# Design review: a two-helix minibinder on a WXG100 family protein

The binder covers a long, largely greasy strip on the target, running along two of its helices and around the loop that joins them. Oily and aromatic side chains fill the middle of the strip, and charged ones sit along its edges and near the loop. The target is a WXG100 family type VII secretion target from Ilumatobacter sp., one of a family of small helical proteins linked to type VII secretion. Structures and outcomes alike are computed, not measured: each effect comes from comparing how a structure prediction model rates the interfaces. Whether any of these designs really binds is unknown.

Target sequence: MANFTGMDIPAVRNLSKQLKGRADEIQTISQQLTSQLDSTPWKGPDRQQFHGEWNGRYRQALNTVVQGLEQASQTAQRNADEQEQASSR

Starting binder sequence: SEEEAEEEIEEIEEEIAELEKEIKKKFEKIEKKIEKQEKILEEIEKNPKKILKLLIKLGKVVSVLPDQVKDFHKVAEKLIKKFTKRAEKEEKLQ

This is the structural model for those sequences.
């Protein structure tokens, strides 16, 4: 009976960690590709076009994902903390 | 051997075109997940009493994103290598 009362808090904390982990993974991949593009000699218009699409579209979209996941992770953590505090009262 | 270099460049350009198609396709999958993420984040803002249910839904939607971004990155690496190879061949023709 009592073990069902605490199930949501651990699940929410695990979700918070998962969301942060996903954000970190995506940010790392984004940084790796940026480094590869910045270190590659530039020739030709289609290569310049891809570098522009990366910085102007793809990278920005991934940064938005990272920011959203970090926000959601913080929200999950705060909710778990508040629920835990309410339960201890 | 100028003719051989020009044929190699044409082959590389065909490979580049295919990789550019694949890049757009891979990123389309990522954009669909981004759209779902954005909608769930908006729902969290509008309906905070359902936050646990919405965070679980978000976790399921975003669970595949790192693998999808890795797939995108692998294709982008291939594309960068082809751009580099083409640049090297073009330099030898000058």
């Amino acid at each position: 009976m009592a073990n069902f009362t605490g199930m949501d808090i651990p699940a929410v904390r695990n979700l918070s960690k998962q969301l942060k982990g996903r954000a970190d993974e995506i940010q790392t991949i984004s940084q790796q590709l940026t480094s590869q593009l910045d270190s590659t000699p530039w020739k030709g218009p289609d290569r310049q076009q891809f570098h522009g699409e990366w910085n102007g579209r793809y990278r920005q979209a991934l940064n938005t994902v990272v920011q959203g996941l970090e926000q959601a992770s913080q929200t999950a953590q705060r909710n778990a903390d508040e629920q835990e505090q309410a339960s201890s009262r | 051997s100028e003719e051989e270099a020009e044929e190699e460049i044409e082959e590389i350009e065909e490979e580049i075109a295919e990789l550019e198609k694949e890049i757009k396709k891979k990123f389309e999958k990522i954009e669909k997940k981004i759209e779902k993420q954005e909608k769930i984040l908006e729902e969290i803002e509008k309906n905070p009493k359902k936050i646990l249910k919405l965070l679980i839904k978000l976790g399921k939607v975003v669970s595949v994103l790192p693998d999808q971004v890795k797939d995108f990155h692998k294709v982008a690496e291939k594309l960068i290598k082809k751009f580099t190879k083409r640049a090297e061949k073009e330099e030898k023709l000058q």

The binder is a 94-residue minibinder that meets the target with two helices. In the starting model, helix 1 sets I23, F27, I34, Q37 and L41 along the target's second helix, from Y58 to A72. Helix 2 runs past both target helices, with L52, L55 and L58 near the target's V12, L15 and L19, and F72, L79, I80 and F83 near W54, F50 and the loop. Charge pairs sit at the rim: binder E31 with target R57, R86 with D46, and E91 with K43. Binder E20 lies close to target D46, a like charge. Each round tests its edits on the template, meaning the best design so far.

1. Within the binder, the F27R and Q37G changes together are predicted to decrease its affinity for the target, by a large margin. The template stays as it is. Both positions are on helix 1. F27 lies against the target's Y58 and A61, while Q37 hydrogen-bonds to the backbone of V65 and touches V65 and L69. In the edited model neither new residue is placed with confidence, so there are no new contacts to read. A likely factor is that arginine brings a positive charge to a greasy spot that phenylalanine suits, but the two edits are not separated.

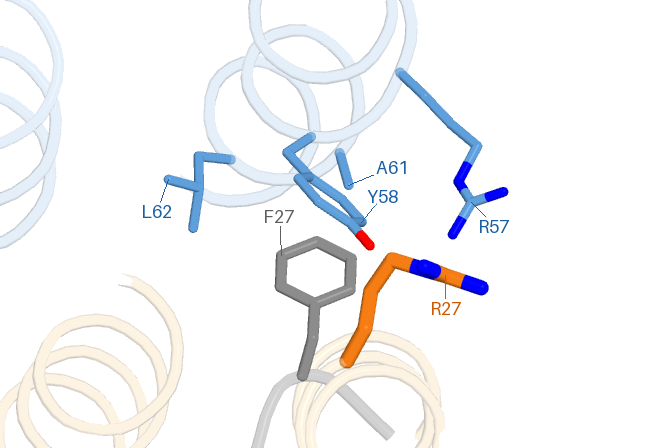
F27R in close-up, with the old side chain gray, the new one orange, and target residues R57, Y58, A61 and L62 in blue. These views use one predicted model apiece and draw its polar contacts as dashes; only those that persist from model to model count as bonds in the text.

2. L55I and L58W, both on helix 2, were evaluated for their effect on binding to the target, and the predicted call is strongly unfavorable. The template is kept. L55 touches the target's L15 and A76, and L58 touches L19. After the edits, I55 meets T75 and A76 but misses L15, and W58 leaves L19 for A72. On helix 1, Q37 loses its hydrogen bond and both of its contacts, while binder L65 gains V65 and P66 gains I26. Tryptophan is much bulkier than leucine, which may be why the surroundings shift. The round cannot say how much isoleucine adds to the loss.

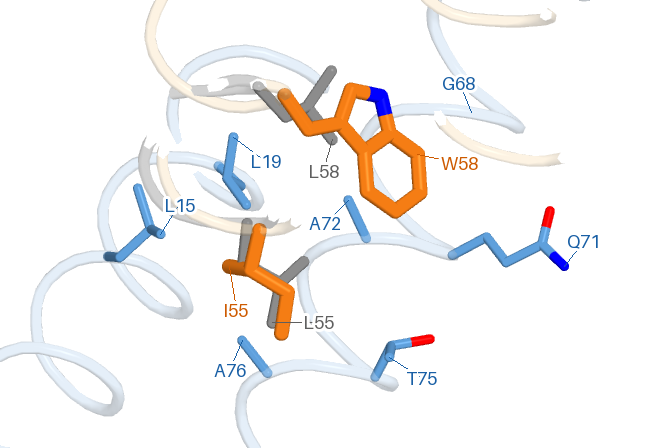
L55I and L58W in close-up, with target residues L15, L19, G68, Q71, A72, T75 and A76.

3. Assuming the binder acquires I23T and Q37R, the complex with the target is predicted to be much less stable. The template does not change. On helix 1, I23 rests against the target's Y58, and Q37 bonds to the V65 backbone beside L69. The model gives no trustworthy placement for T23 or R37, so the lost contacts cannot be traced one by one. Both edits make a greasy neighborhood more polar, and R37 also adds a charge, which probably counts against the pair.

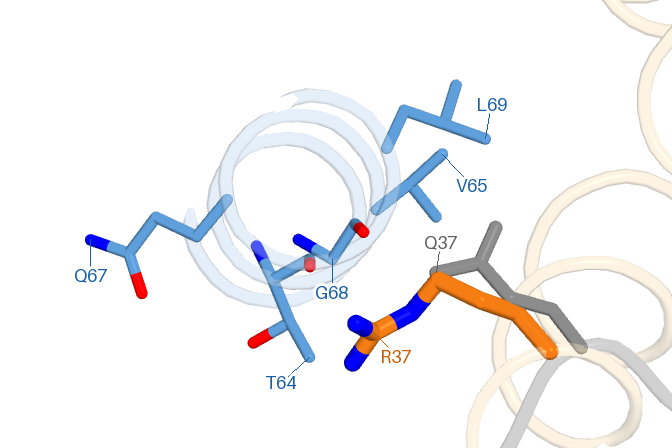
Q37R in close-up, the variant laid onto the earlier design's pose, with target residues T64, V65, Q67, G68 and L69.

4. Note: G59E together with I80F is expected to strengthen the complex with the target. This pair becomes the new template. Both positions are on helix 2. G59 has only a marginal contact with the target's L19, whereas E59 reaches L15 and Q18 and forms a salt bridge with R22. I80 touches L37 and T40; F80 gives up T40, keeps L37 and adds L33, W42 and F50. Elsewhere, L58 gains L69 and P66 gains I26, while F83 loses F50 and E91 loses its salt bridge with K43. The opposite charges of E59 and R22, and an aromatic ring among greasy neighbors, both plausibly help, though their shares are unknown.

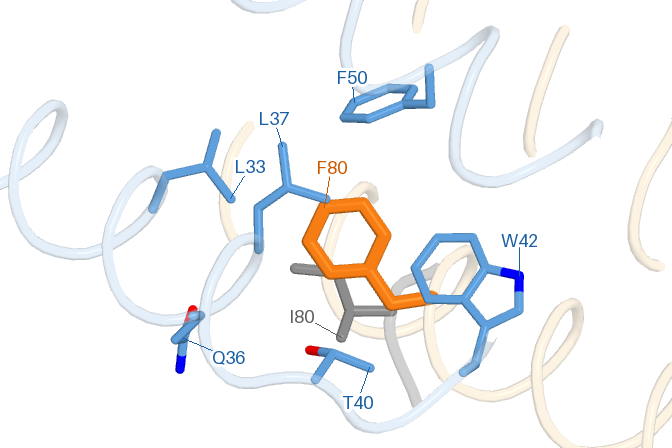
I80F in close-up, with target residues L33, Q36, L37, T40, W42 and F50.

5. Within the binder, the E31Y and Q37F changes are predicted to decrease its affinity for the target. The template carries on unchanged. E31, on helix 1, holds a salt bridge with the target's R57, and Y31 makes no steady contact in its place. F37 keeps V65 and L69 and adds G68, but the hydrogen bond to the V65 backbone goes. L41 also loses A72, and L58 loses L69. Giving up the charge pair with R57 may account for part of the loss; the extra contact at position 37 does not make up for it.

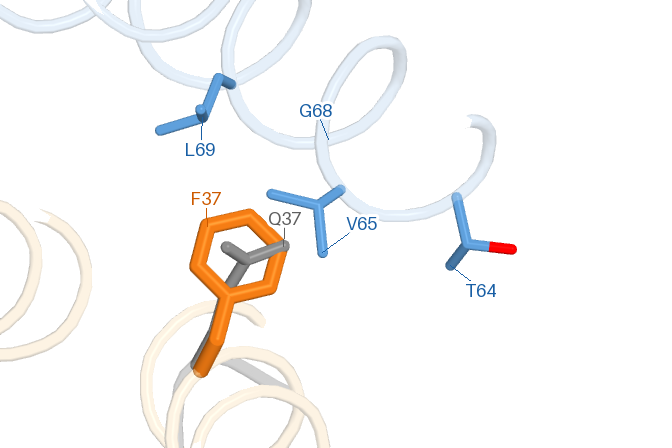
Q37F in close-up, with target residues T64, V65, G68 and L69.

6. S63A and L65A were evaluated for their effect on binding to the target, and the predicted call is unfavorable. The template stands. Both residues are on helix 2. S63 only grazes the target's R22, and so does A63. L65 rests on I26, and A65 is left with a trace of that contact. F80 gains Q36, and within the binder E45 gains a hydrogen bond to the target's Q71. Alanine offers less greasy surface than leucine, so L65A is the likelier source of the loss, although this round does not isolate it.

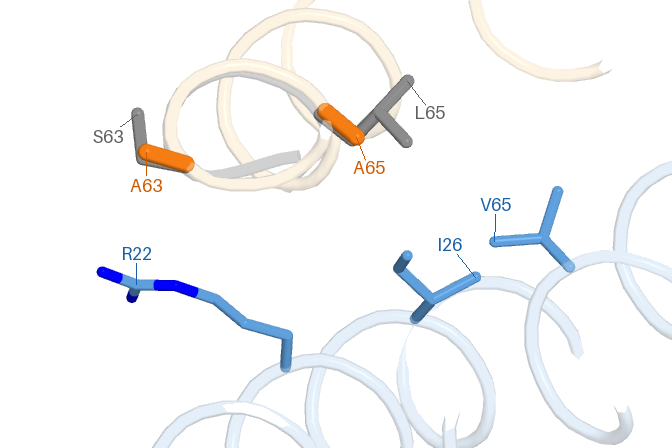
S63A and L65A in close-up, with target residues R22, I26 and V65.

7. Assuming the binder acquires Q37W and E38D, the complex with the target is predicted to be much less stable. The template remains. W37 touches the target's V65 and G68 but loses L69 and the hydrogen bond to the V65 backbone. Next to it on helix 1, E38 has a marginal contact with T64, and D38 has none that holds. L58 loses L69 and P66 loses I26, while E45 gains a hydrogen bond to Q71 and F80 gains Q36. Tryptophan is far larger than glutamine and may simply be too big here.

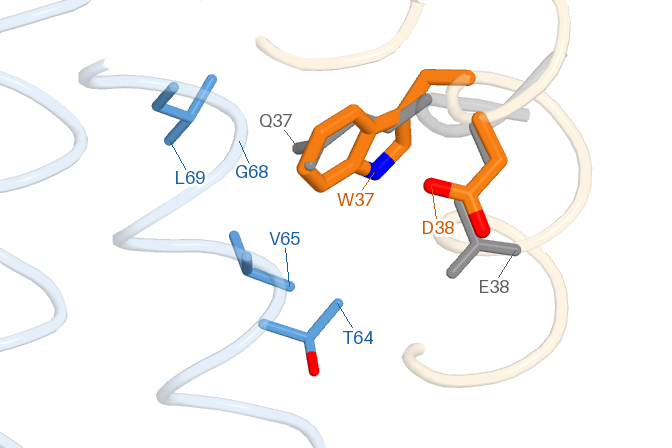
Q37W and E38D in close-up, with target residues T64, V65, G68 and L69.

8. Note: S63A together with E90Y is expected to strengthen the complex with the target. The pair is carried forward in a new template. A63 still only skims the target's R22, as S63 does. Near the end of helix 2, E90 has no steady contact, while Y90 lies against K43 and G44 in the loop. F80 gains Q36, and F83 gains T40 and F50. In exchange, Q37 loses V65, L58 loses L69 and L65 loses I26. Y90's new contact with the loop is the most visible candidate for the gain. S63A now appears in a favorable pair as well as an unfavorable one, which adds to the suspicion about L65A in round 6.

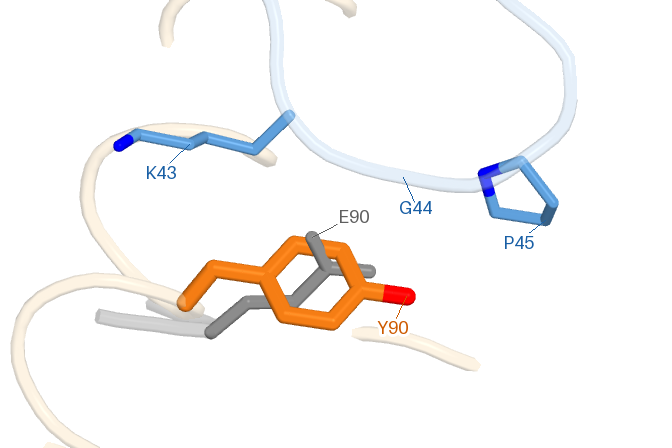
E90Y in close-up, the old binder laid onto the new pose, with target residues K43, G44 and P45.

9. Within the binder, the L58K and A63G changes are predicted to decrease its affinity for the target. The template holds. On helix 2, L58 sits against the target's L19, while K58 shifts to A72. G63 grazes R22 much as A63 does. L41 gains Q71 and F72 gains W54, but Q37 loses L69, E59 loses Q18 and F83 loses F50. Lysine's charge probably suits this greasy patch less well than leucine. Glycine also tends to loosen a helix, so A63G is not cleared.

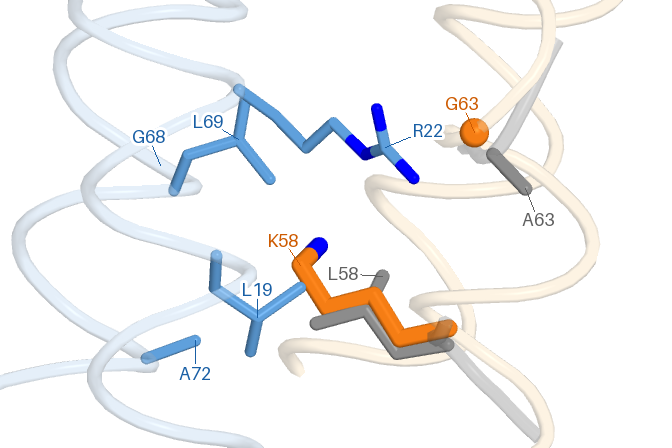
L58K and A63G in close-up, with target residues L19, R22, G68, L69 and A72.

10. E20Y and A76L were evaluated for their effect on binding to the target, and the predicted call is neutral. The template is not replaced. On helix 1, E20 has slight contact with the target's Q49 and F50, while Y20 hydrogen-bonds to D46 and touches D46 and F50. On helix 2, A76 just reaches L33, and L76 meets both L33 and F50. F27 gains R57 but loses L62, and I23 loses F50. The new contacts look promising on paper, and they do not explain why the prediction stays level.

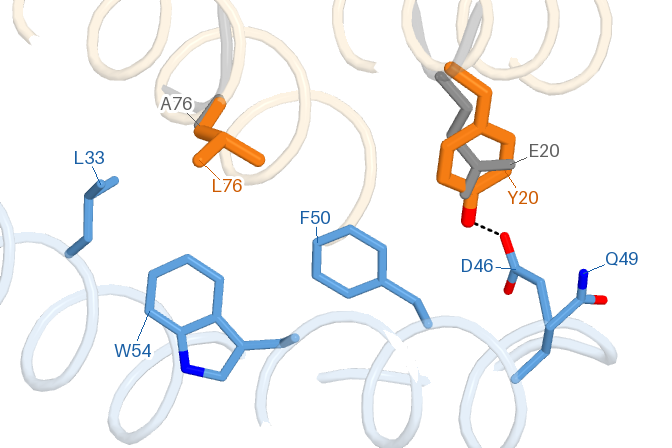
E20Y and A76L in close-up, with target residues L33, D46, Q49, F50 and W54.

11. Assuming the binder acquires Q37N and E59R, the complex with the target is predicted to be less stable. The template stays in place. N37, shorter than glutamine, keeps only faint contact with the target's V65 and L69 and loses the hydrogen bond. On helix 2, E59 touches L15 and Q18 and pairs with R22; R59 keeps L15 alone. L65 gains I26 and F72 gains W54, while P66 and V69 both lose I26. Swapping E59 for arginine sets positive against positive at R22, a probable part of the loss.

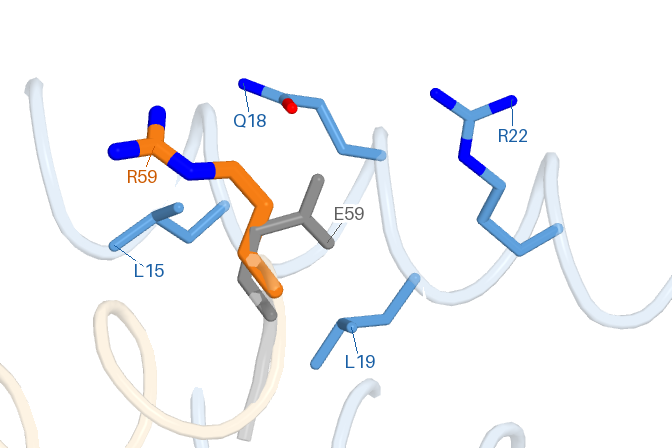
E59R in close-up, with target residues L15, Q18, L19 and R22.

12. Note: L41M together with K70P is expected to weaken the complex with the target, and by a large margin. The template is retained. L41, on helix 1, touches the target's G68 and A72. K70, on helix 2, pairs with E25 and rests on I29. Neither M41 nor P70 gets a reliable position in the model. Proline is a poor fit inside a helix, and K70P also removes a positive charge facing E25, so it is the stronger suspect; the round does not prove it.

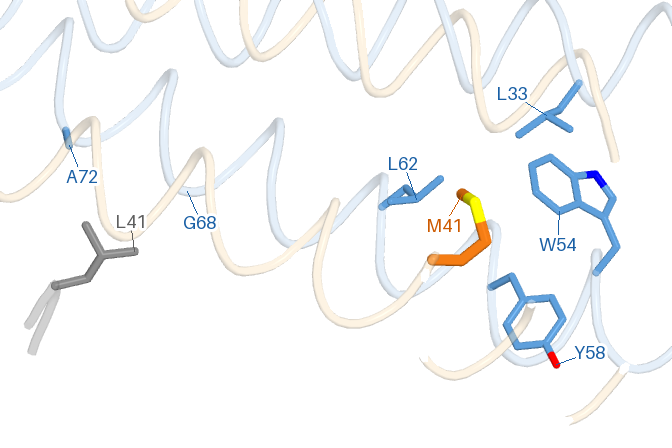
L41M in close-up, the variant laid onto the earlier design's pose, with target residues L33, W54, Y58, L62, G68 and A72.

13. Within the binder, the E20L and P66L changes are predicted to increase its affinity for the target. With them the template moves on. L20 rests firmly on the target's F50, where E20 has only slight contact. On helix 2, P66 touches R22, E25 and I26, while L66 keeps E25 alone. Q37 gains V65, L58 gains L69 and V62 gains R22; V69 loses I26, K70 loses I29 and F83 loses F50. A greasy side chain should suit F50 better than a charged one. Yet E20Y also removes the charge without a gain in round 10, so P66L may matter as well.

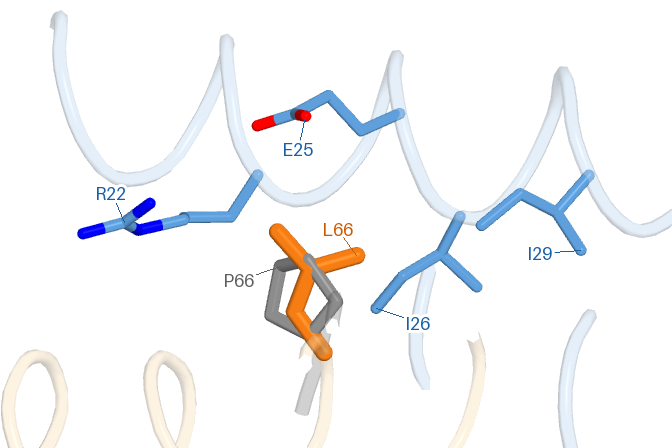
P66L in close-up, with target residues R22, E25, I26 and I29.

14. L79N and R86T were evaluated for their effect on binding to the target, and the predicted call is unfavorable. The template is unchanged. Both residues are on helix 2: L79 touches the target's F50, and R86 forms a salt bridge with D46. Neither N79 nor T86 makes a steady contact. L20 gains W42 and D46, and F83 gains W42, while F72 loses Y58 and F80 loses L33. The round removes a greasy contact and a charge pair at once, and either loss could plausibly hurt.

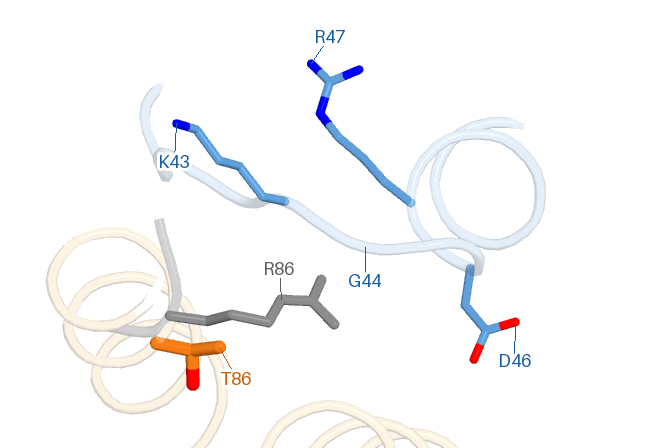
R86T in close-up, with target residues K43, G44, D46 and R47.

15. Assuming the binder acquires Q37M and L55A, the complex with the target is predicted to be about as stable as before. The template is kept. M37 holds on to the target's V65 and L69 but loses the hydrogen bond to the V65 backbone. On helix 2, A55 keeps L15 and gives up A76, while I51 picks up A76 and I56 picks up L15. Methionine is close to glutamine in size, which may be why it is tolerated where the larger aromatics at position 37 come with losses.

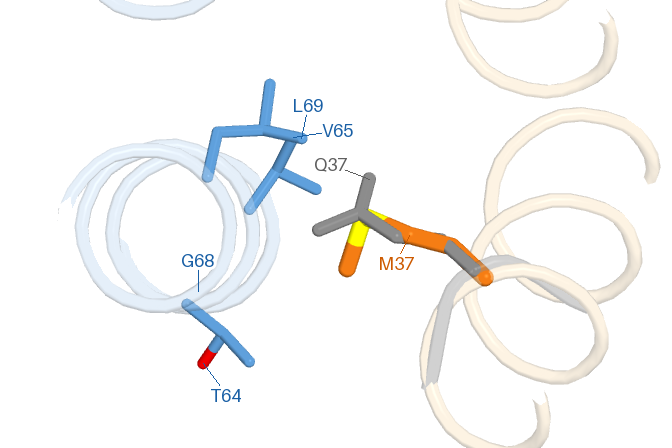
Q37M in close-up, with target residues T64, V65, G68 and L69.

16. Note: F27W together with L41H is expected to leave the complex with the target essentially unchanged. The template stays. W27 keeps all three of F27's contacts, with the target's Y58, A61 and L62. H41 keeps G68 and adds L69. A76 gains L33, but I23 loses F50, I34 loses A61 and Q37 loses its hydrogen bond. One aromatic ring replacing another probably preserves the character of the spot at position 27.

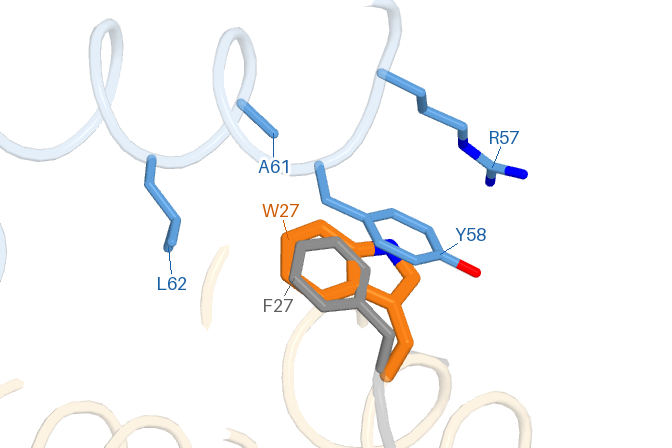
F27W in close-up, with target residues R57, Y58, A61 and L62.

17. Within the binder, the L20I and F72L changes are predicted not to alter its affinity for the target appreciably. The template is not replaced. I20 keeps only light contact with the target's D46 and F50, where L20 rests on F50. On helix 2, F72 touches L33, W54 and Y58, and L72 holds none of them steadily. F83 also loses D46. So much lost contact would suggest a penalty, and the contacts do not explain why none is predicted.

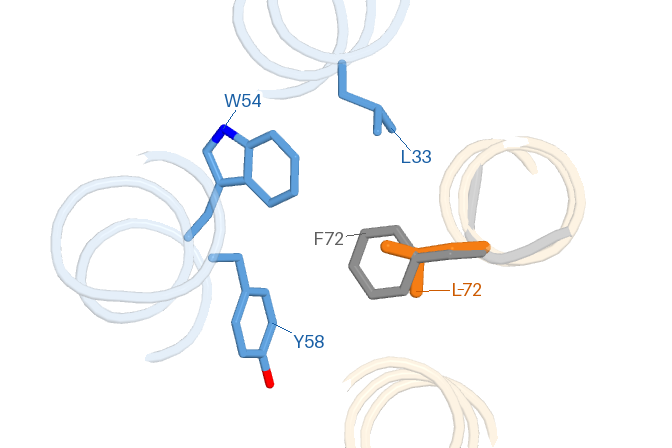
F72L in close-up, with target residues L33, W54 and Y58.

The best design overall is the template from round 13. It carries G59E, I80F, S63A, E90Y, E20L and P66L, and is predicted to be far better than the starting binder, with a confidently modelled interface.

Final binder sequence: SEEEAEEEIEEIEEEIAELLKEIKKKFEKIEKKIEKQEKILEEIEKNPKKILKLLIKLEKVVAVLLDQVKDFHKVAEKLFKKFTKRAEKYEKLQ

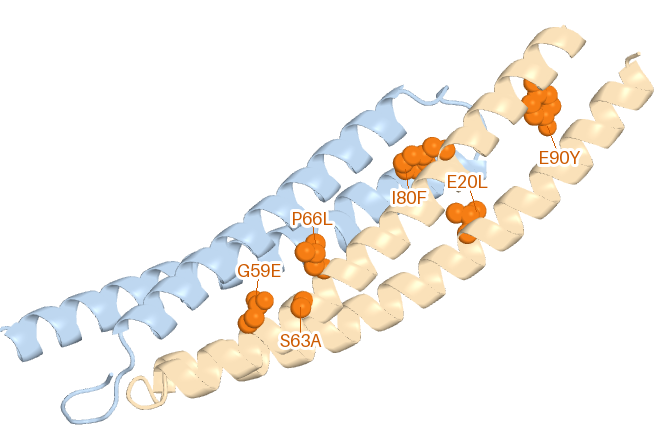
The whole final complex, target pale blue and binder pale orange, with the side chains that differ from the start shown as orange spheres.

What this target wants from a binder, as far as the predictions go, is a greasy core with matched charges at the rim. On helix 1, position 27 favors an aromatic: tryptophan passes alongside L41H, while arginine features in a large loss. Position 37 favors a mid-sized side chain. Glutamine and methionine hold up, whereas glycine, asparagine, arginine, phenylalanine and tryptophan all come in losing pairs. The hydrogen bond to V65 does not look essential, since it disappears in two neutral rounds. Position 20, near F50, gains with leucine in the company of P66L, and isoleucine or tyrosine there comes out level.

On helix 2, leucine is the safest choice at 58, as both tryptophan and lysine accompany losses. Keep leucine at 65 and 79 too, with less certainty. Phenylalanine at 80 suits the greasy group around L33, L37 and F50. Position 59 favors glutamate facing R22, and arginine there is best avoided. Keeping E31 opposite R57, K70 opposite E25 and R86 opposite D46 also looks prudent. Y90 arrives with a gain, but it shows no clear contact in the final model, so its role remains open.

The predictions favor avoiding charge in the greasy core, oversized rings at 37 and 58, and proline at 70. Most edits were tested in pairs, so these are leanings to test one at a time, not settled rules.